Engineer: Which surface does this nanobody cover on TusC, a sulfurtransferase complex subunit from a gammaproteobacterium?
Target: METKRILFLLRHSPYGSNRAVEAAESALVAGVFEQEVSVLFKDDGVWQLVSAQDGHALGTRTVGKVLGALPEYDVEQLFVCESSLEARRLTAADLVLDAQPLGDAEQQALLARQHVVVSD
Starting binder: QVQLVESGGGLVQAGGSLRLSCVVSGSTIDIKSGGWYRQAPGKQRELVAAIYRNNYPVYVDSVKGRFTISKDNAKKTVYLQMNSLKPEDTADYFCNLRLGPWSSDSVWGQGTQVTVSS

Computed backbone of the complex, before any changes:
Amino acid sequence: METKRILFLLRHSPYGSNRAVEAAESALVAGVFEQEVSVLFKDDGVWQLVSAQDGHALGTRTVGKVLGALPEYDVEQLFVCESSLEARRLTAADLVLDAQPLGDAEQQALLARQHVVVSD
Amino acid sequence: QVQLVESGGGLVQAGGSLRLSCVVSGSTIDIKSGGWYRQAPGKQRELVAAIYRNNYPVYVDSVKGRFTISKDNAKKTVYLQMNSLKPEDTADYFCNLRLGPWSSDSVWGQGTQVTVSS
């Protein structure tokens, strides 16, 4: 089986729809099939990396469980858009997962390495 | 004070190889990520290769298959192995190492010249 480099671009909030959970599950499945999986959180997708503080974040908790399982399937390349964090006044200390913040040039280089980019 | 010491540049014939090294001094903090950039005369500085967390390497198209970036935190060093060099690779090569969580938490080296003759 030929290993593909696949990046999942997660741009949607964990709130209000199943998009976040379904995209995270697709990343997990690709990892189960031993593909080289990366995840880039951008736009409202950055909220998937922030713990719920108000107690009604069931969807956030579900996404968090899927994302937390990624290392068990060798999906450890987690990245987050710096400008998306800055626009929402979030810092690296706000993140509950160890995702590396990337600037624009770093994101372009990341995307250029991929065989496939899958957007949610 | 944190300083980056670049080495390994020089004059080489086309098809040859060079290994650039970038050593961190003045800090015990592990390198979070790092990259090599280059600037030819009259051009803007451009990314050549970077190594992200978990030793994940990325390359621009023009160097894929020819250049290899690696990192050694025990030696506080980032390397760029450059094979099959071409005259268009001629440039000043600059190391940029991130020691903190943001891209702005990085330090630049002074550069090392690579000249590839035909």
């Amino acid at each position: 089986m030929e290993t593909k480099r696949i990046l999942f671009l997660l741009r949607h909030s964990p709130y209000g729809s199943n998009r976040a959970v379904e995209a995270a599950e697709s990343a997990l499945v690709a990892g189960v099939f031993e593909q080289e999986v990366s995840v880039l959180f951008k736009d409202d997708g950055v909220w998937q990396l922030v713990s719920a503080q108000d107690g009604h974040a069931l969807g956030t908790r579900t996404v968090g469980k899927v994302l937390g399982a990624l290392p068990e399937y060798d999906v450890e390349q987690l990245f987050v858009c710096e400008s998306s964090l800055e626009a929402r006044r979030l810092t690296a200390a706000d993140l509950v997962l160890d995702a590396q913040p990337l600037g624009d040039a770093e994101q372009q280089a990341l995307l250029a390495r991929q065989h496939v980019v899958v957007s949610d | 004070q944190v300083q980056l010491v670049e080495s390994g540049g020089g004059l080489v014939q086309a098809g040859g190889s060079l290994r650039l090294s970038c050593v961190v001094s003045g800090s015990t903090i592990d390198i979070k990520s790092g990259g090599w950039y280059r600037q030819a005369p009259g051009k803007q500085r451009e990314l050549v290769a970077a190594i992200y967390r978990n030793n994940y390497p990325v390359y621009v198209d023009s160097v894929k298959g020819r250049f290899t970036i690696s990192k050694d935190n025990a030696k506080k060093t980032v390397y760029l192995q450059m094979n099959s060099l071409k005259p268009e690779d001629t440039a000043d090569y600059f190391c940029n190492l991130r020691l903190g969580p943001w891209s702005s938490d990085s330090v630049w080296g002074q550069g090392t010249q690579v000249t590839v003759s035909s």

Analyst: It covers strand residues such as the target's Phe79, Gln100 and Leu102, and helices bearing Glu82, Leu85, Glu106 and Arg113. Numbering is sequential along each chain, not an antibody scheme. Every structure here is modelled, and every verdict on binding is a prediction from that model, not a measurement.

Engineer: What is the expected effect of serine in place of the binder's Tyr52 and asparagine in place of Tyr56?

Analyst: They are expected to diminish binding sharply. In CDR2, Tyr52 rests on target Phe79, Leu102, Glu106 and Leu110, while Tyr56 lies against Gln77, Leu110 and Arg113. Small polar side chains probably cannot cover that surface, and no reliable pose emerges.

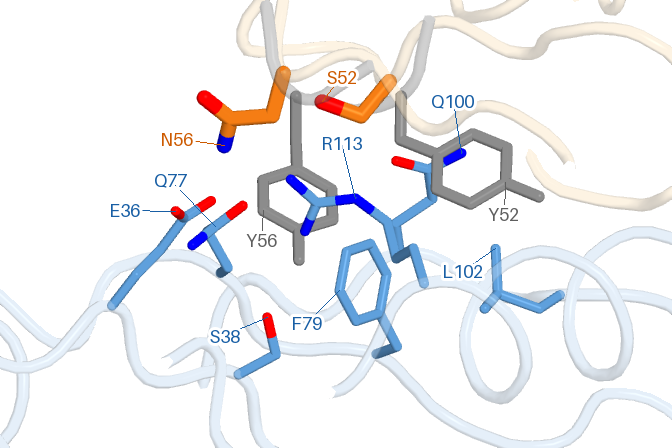
Ser52 and Asn56 near target Phe79, Leu102 and Arg113, with old side chains gray, new ones orange and target residues blue. Each close-up shows one of several predicted models, with close polar atoms joined by dashes; the text counts only contacts that most of the models share.

Engineer: I can only fund improvements. Does asparagine in place of Arg53, with glutamine in place of Arg98, qualify?

Analyst: No, predicted binding falls steeply. Arg53 in CDR2 forms a salt bridge with target Asp98, and Arg98 in CDR3 with target Glu82 and Glu106. Neutral amides cannot pair charges, which may explain why the model finds no convincing placement.

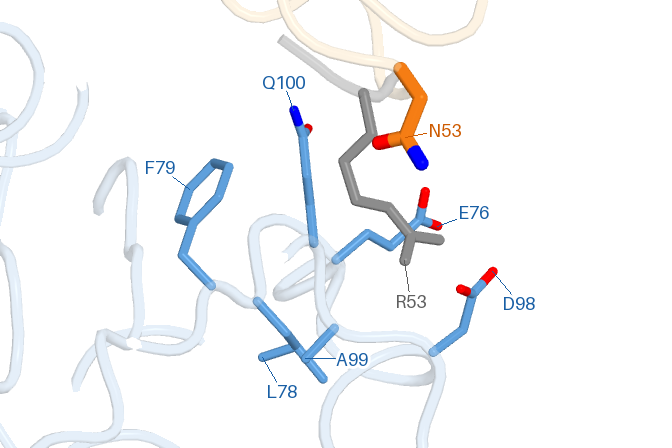
Asn53 overlaid on the parent pose, near target Phe79, Asp98 and Gln100.

Engineer: Would histidine in place of Trp102 mature affinity?

Analyst: No, it badly erodes predicted affinity. This CDR3 tryptophan lies against target Glu82, Leu85, Glu86 and Thr91. The pose becomes uncertain, perhaps because histidine is too small and polar for that patch.

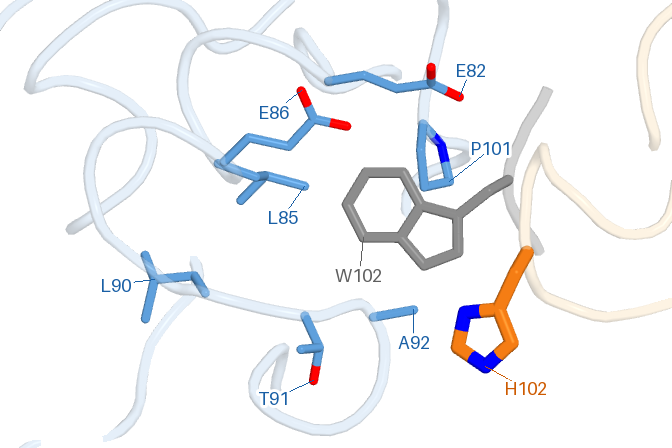
His102 overlaid on the parent pose, near target Glu82, Leu85 and Glu86.

Engineer: Does lysine in place of Arg53 tighten or loosen the modelled complex?

Analyst: It tightens the modelled complex and joins the parent sequence, our running best. Lysine keeps the salt bridge to target Asp98 and the contacts with Phe79 and Gln100. Such similar contacts leave the gain unexplained.

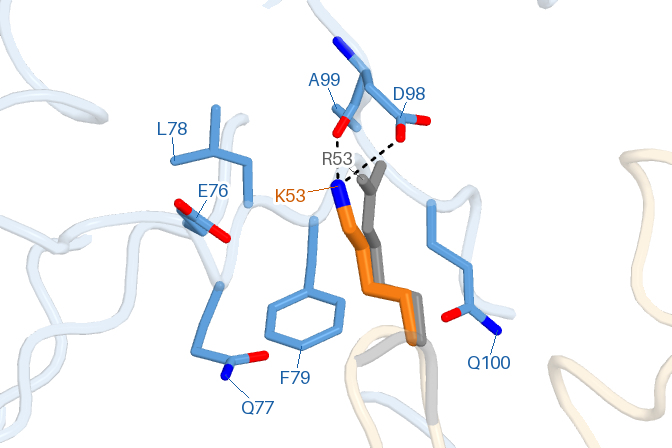
Lysine replacing Arg53, near target Phe79, Asp98 and Gln100.

Engineer: What should I expect from glycine in place of both Tyr52 and Tyr56, plus leucine in place of Pro101?

Analyst: Much weaker predicted binding, with no dependable pose. The glycines strip away both rings around target Phe79 and Arg113, a plausible cause. The binder's Pro101, in CDR3, touches target Ala92, but its edit cannot be judged separately.

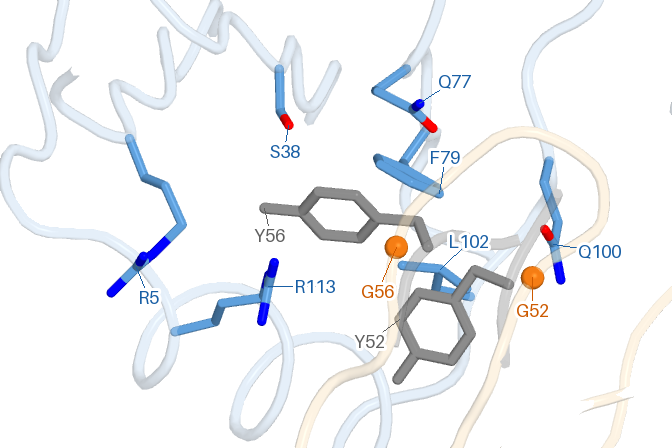
Gly52 and Gly56 overlaid on the parent pose, near target Phe79, Leu102 and Arg113.

Engineer: Does glycine in place of Tyr56 alone earn a place in my budget?

Analyst: It doesn't; computed binding drops a long way. Tyrosine packs against the target and hydrogen-bonds to its Arg113 and Gln114, whereas glycine holds no lasting contact. The binder shifts and its Tyr52 leaves target Leu102 and Glu106, suggesting that Tyr56 positions the whole loop.

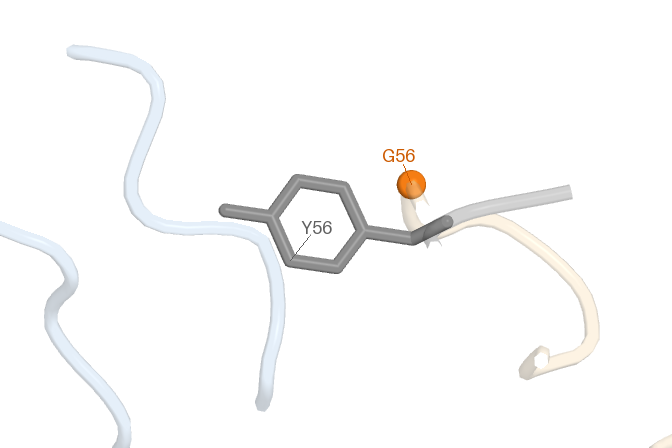
Glycine replacing Tyr56, with the old binder overlaid on the new pose and no target residue close enough to draw.

Engineer: Is glutamine in place of Tyr52 an affinity-maturing edit?

Analyst: No, predicted affinity erodes severely, and the placement is unreliable. Glutamine can hydrogen-bond, but it lacks the flat ring that appears to suit target Phe79 and Leu102.

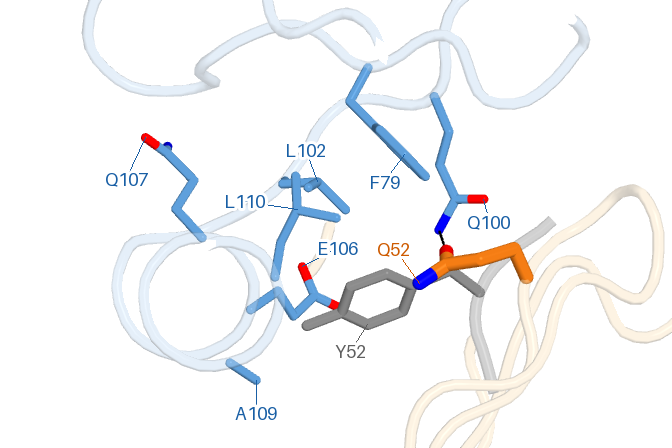
Glutamine replacing Tyr52, near target Phe79, Leu102 and Glu106.

Engineer: With tryptophan in place of Tyr52 and leucine in place of Lys53, is the complex tighter or looser?

Analyst: Far looser in the model. Tryptophan touches target Phe79 and Leu110 but gives up Leu102 and Glu106. Leucine lies against target Asp98, Ala99 and Gln100 without lysine's salt bridge. Either edit could be responsible.

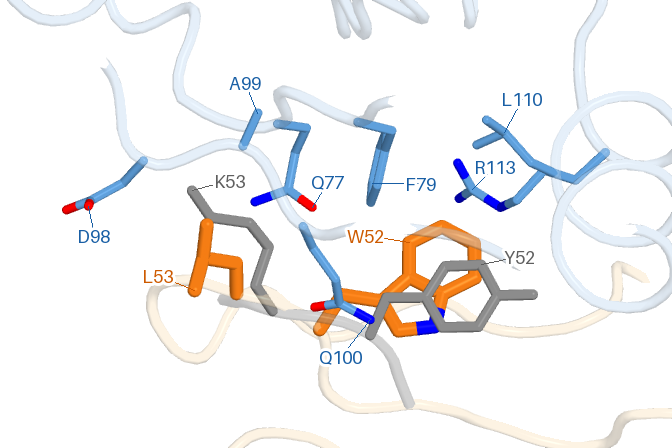
Trp52 and Leu53 near target Phe79, Asp98 and Leu110.

Engineer: What is the forecast for histidine in place of Asn54 and phenylalanine in place of Val58?

Analyst: They are expected to diminish binding. In CDR2, position 54 trades a hydrogen bond to the target's Glu76 backbone for one to Asp98, and position 58 moves from target Ala109 to Arg113. The pose shifts, pulling the binder's Tyr52 off target Leu102 and Glu106, which may outweigh the new contacts.

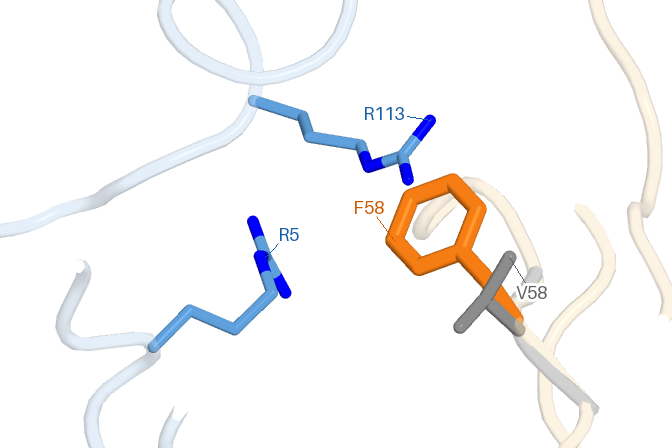
Phenylalanine replacing Val58 near target Arg5 and Arg113, with the old binder overlaid on the new pose.

Engineer: Does lysine in place of Tyr52, with leucine in place of Arg98, qualify as an improvement?

Analyst: It doesn't; predicted binding goes far down, without a credible pose. The candidate loses both the ring against target Phe79 and the salt bridges to Glu82 and Glu106, so the blame cannot be divided.

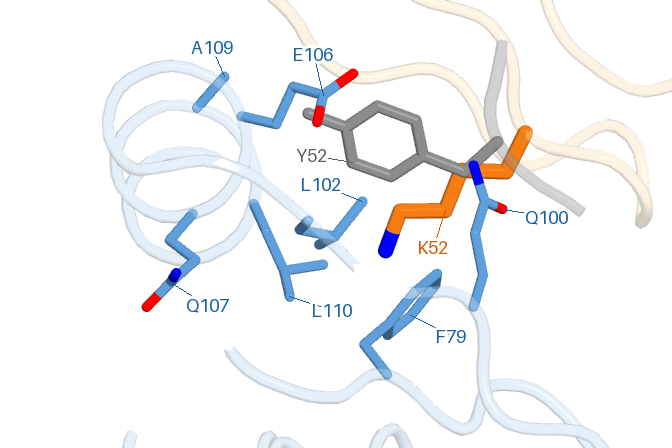
Lys52 overlaid on the parent pose, near target Phe79, Leu102 and Glu106.

Engineer: Would asparagine in place of Tyr56 and tryptophan in place of Arg98 mature affinity?

Analyst: No, computed affinity suffers heavily, and the model cannot settle on a pose. Asparagine is probably too short to copy tyrosine's contacts with target Arg113 and Gln114, and tryptophan brings no charge to the glutamates.

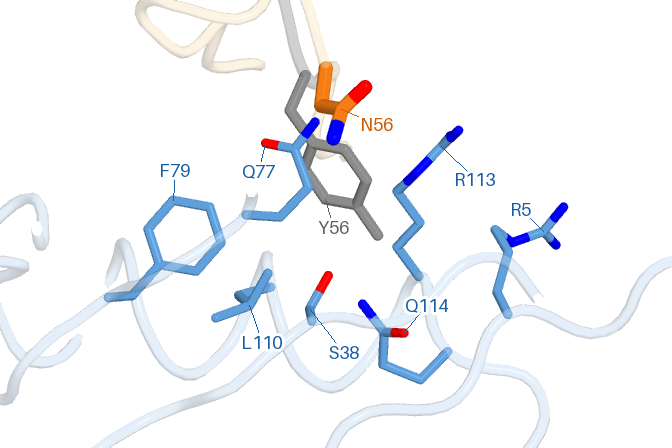
Asn56 overlaid on the parent pose, near target Gln77, Arg113 and Gln114.

Engineer: Do tyrosine in place of Pro101 and lysine in place of Ser103 tighten or loosen it?

Analyst: They tighten the modelled complex, and both enter the parent sequence. Proline touches only target Ala92; tyrosine adds target Leu95 and Pro101 and hydrogen-bonds to the Ala99 backbone. Lysine keeps serine's backbone hydrogen bond to target Glu82 but loses the side-chain one. Filling that nonpolar patch plausibly helps, though neither edit is isolated.

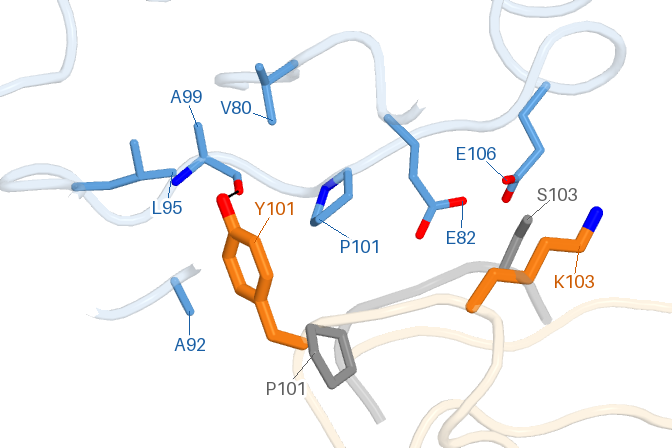
Tyr101 and Lys103 near target Glu82, Ala92, Leu95 and Pro101.

Engineer: What is expected of arginine in place of Tyr52, tryptophan in place of Pro57 and lysine in place of Trp102?

Analyst: Greatly diminished binding is expected, with no trustworthy pose. Charged chains replace the rings on target Phe79 and Leu85, probably a poor match. Pro57, whose backbone hydrogen-bonds to target Arg113, changes too, so no single cause stands out.

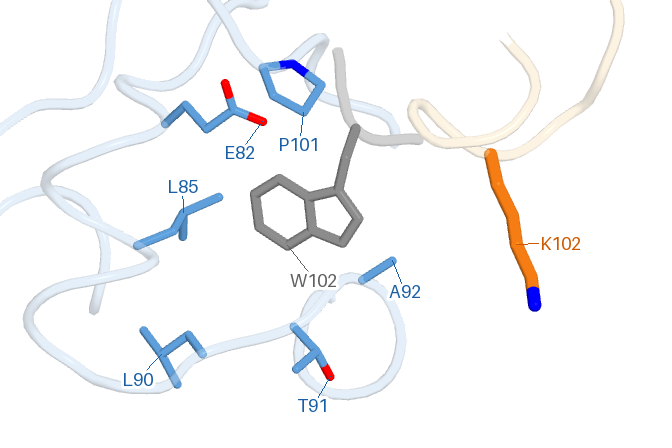
Lys102 overlaid on the parent pose, near target Glu82, Leu85 and Thr91.

Engineer: Is a candidate with methionine in place of Gly34, glycine in place of Asn54 and phenylalanine in place of Trp102 worth funding?

Analyst: It qualifies; predicted binding goes up, and it becomes the parent sequence. Position 34, in CDR1, has no stable target contact before or after. Gly54 gives up a hydrogen bond to target Glu76 and just grazes Gln77. Phe102 keeps target Glu82 and Leu85, exchanging Thr91 and Pro101 for Glu86. Elsewhere, the binder's Lys32 gains a salt bridge to target Asp98, while its Arg98 loses one to Glu106. No edit can claim the gain alone.

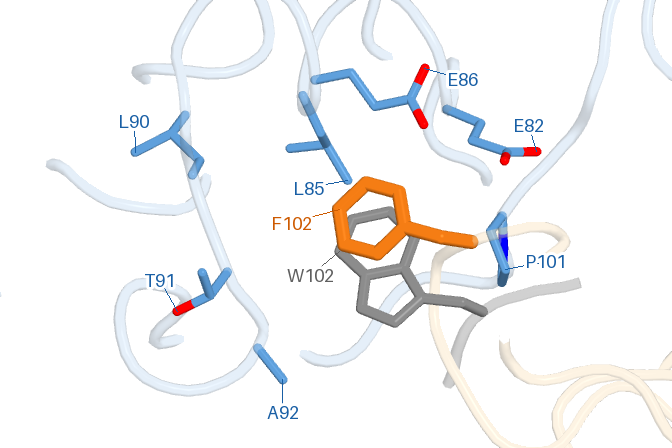
Phenylalanine replacing Trp102, near target Glu82, Leu85 and Glu86.

Engineer: Would glutamate in place of Ser104 count as affinity maturation?

Analyst: No, predicted affinity stays about flat, so serine remains. This CDR3 serine has no persistent target contact. Glutamate puts a like charge near target Glu82, apparently at little cost.

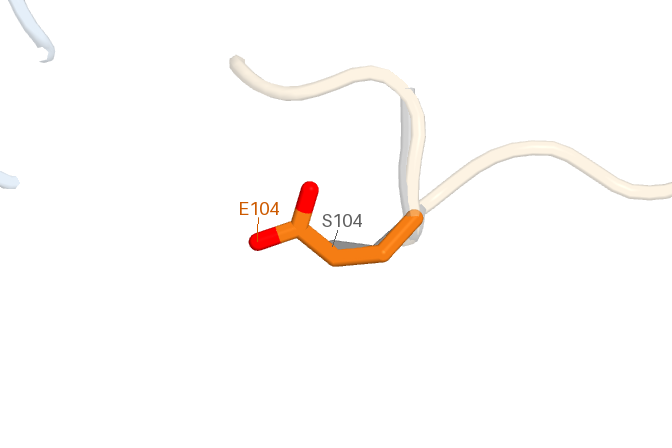
Glutamate replacing Ser104, with no target residue close enough to draw.

Engineer: Do valine in place of Tyr56 and leucine in place of Phe102 tighten or loosen the complex?

Analyst: They loosen it in the model. Valine retains target Gln77 and Arg113 but loses Phe79, Leu110 and both hydrogen bonds. Leucine merely brushes target Glu82 and Glu86 and leaves Leu85. Nonpolar character without the rings' reach seems insufficient for this pair.

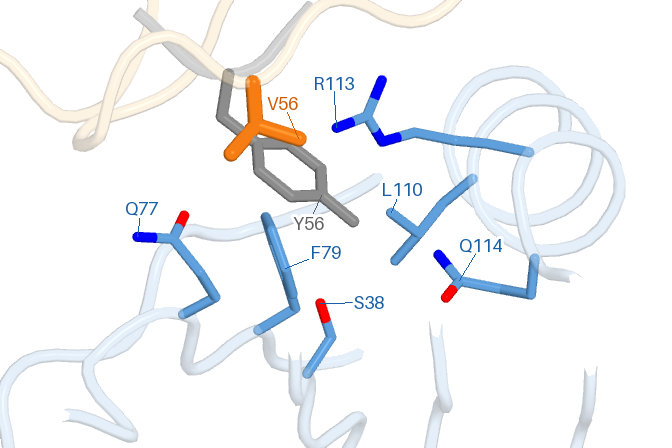
Valine replacing Tyr56, near target Gln77, Phe79 and Arg113.

Engineer: What effect is expected from proline in place of Lys103?

Analyst: Essentially none on predicted binding, and lysine stays. Proline cannot donate the backbone hydrogen bond to target Glu82 but rests against that residue instead, suggesting that lysine's charge is dispensable.

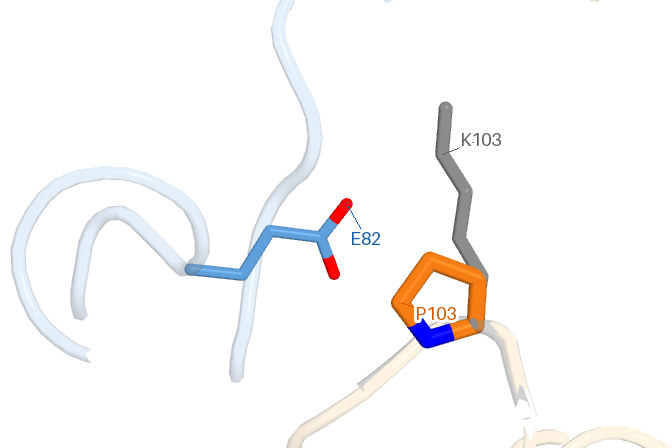
Proline replacing Lys103, beside target Glu82.

Engineer: Does tryptophan in place of Tyr56, with histidine in place of Tyr59, make the budget?

Analyst: It doesn't; predicted binding falls sharply and the pose is doubtful. Tyr59 in CDR2 only skims target Ala109, so suspicion falls on tryptophan, which is bulkier and lacks tyrosine's hydroxyl for bonding near target Arg113 and Gln114. That remains an inference.

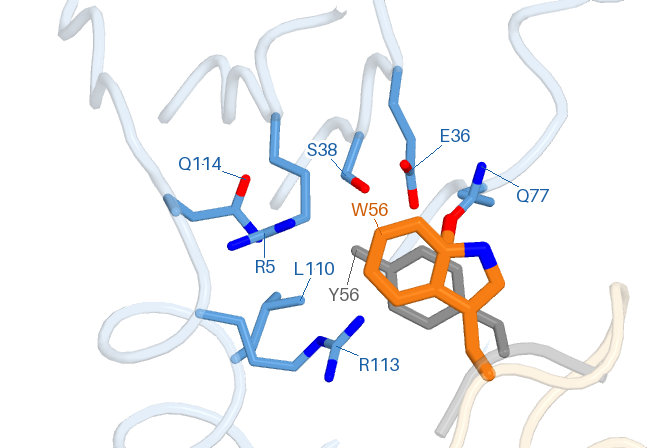
Trp56 overlaid on the parent pose, near target Gln77, Arg113 and Gln114.

Engineer: Which design comes out best overall?

Analyst: The one carrying Met34, Lys53, Gly54, Tyr101, Phe102 and Lys103. Its predicted binding is far better than the start's, with a confidently modelled interface.
Final binder: QVQLVESGGGLVQAGGSLRLSCVVSGSTIDIKSMGWYRQAPGKQRELVAAIYKGNYPVYVDSVKGRFTISKDNAKKTVYLQMNSLKPEDTADYFCNLRLGYFKSDSVWGQGTQVTVSS

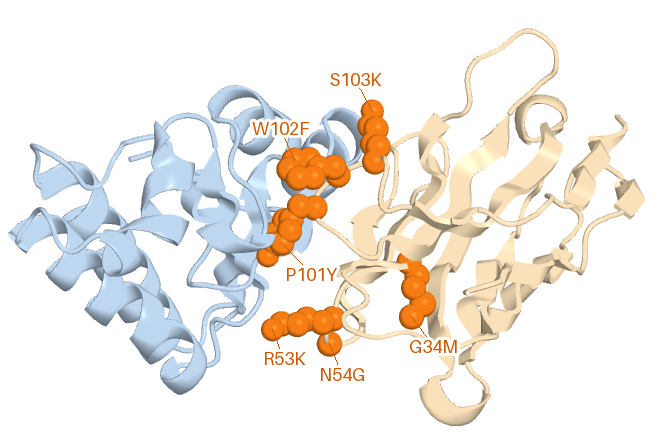
The final complex, with the target pale blue, the binder pale orange and side chains differing from the start as orange spheres.

Engineer: What does this target want from a binder?

Analyst: The predictions favor tyrosines at binder positions 52 and 56, the first on target Phe79 and Leu102, the second against Leu110 and hydrogen-bonded to Arg113 and Gln114. In CDR3 they favor tyrosine at 101, reaching target Ala92, Leu95 and Pro101, and phenylalanine or tryptophan at 102, against Leu85.

They also favor positive binder residues near the target's acids: Arg98 pairing with target Glu82, and Lys32 with target Asp98, although neither is tested alone. Lysine beats arginine at 53, though its own salt bridge is absent from the final model. Positions 103 and 104 tolerate the edits tried.

The predictions argue against replacing either CDR2 tyrosine, even with a larger ring, against polar or charged side chains at 102, and, less certainly, against removing the positive charges at 53 and 98.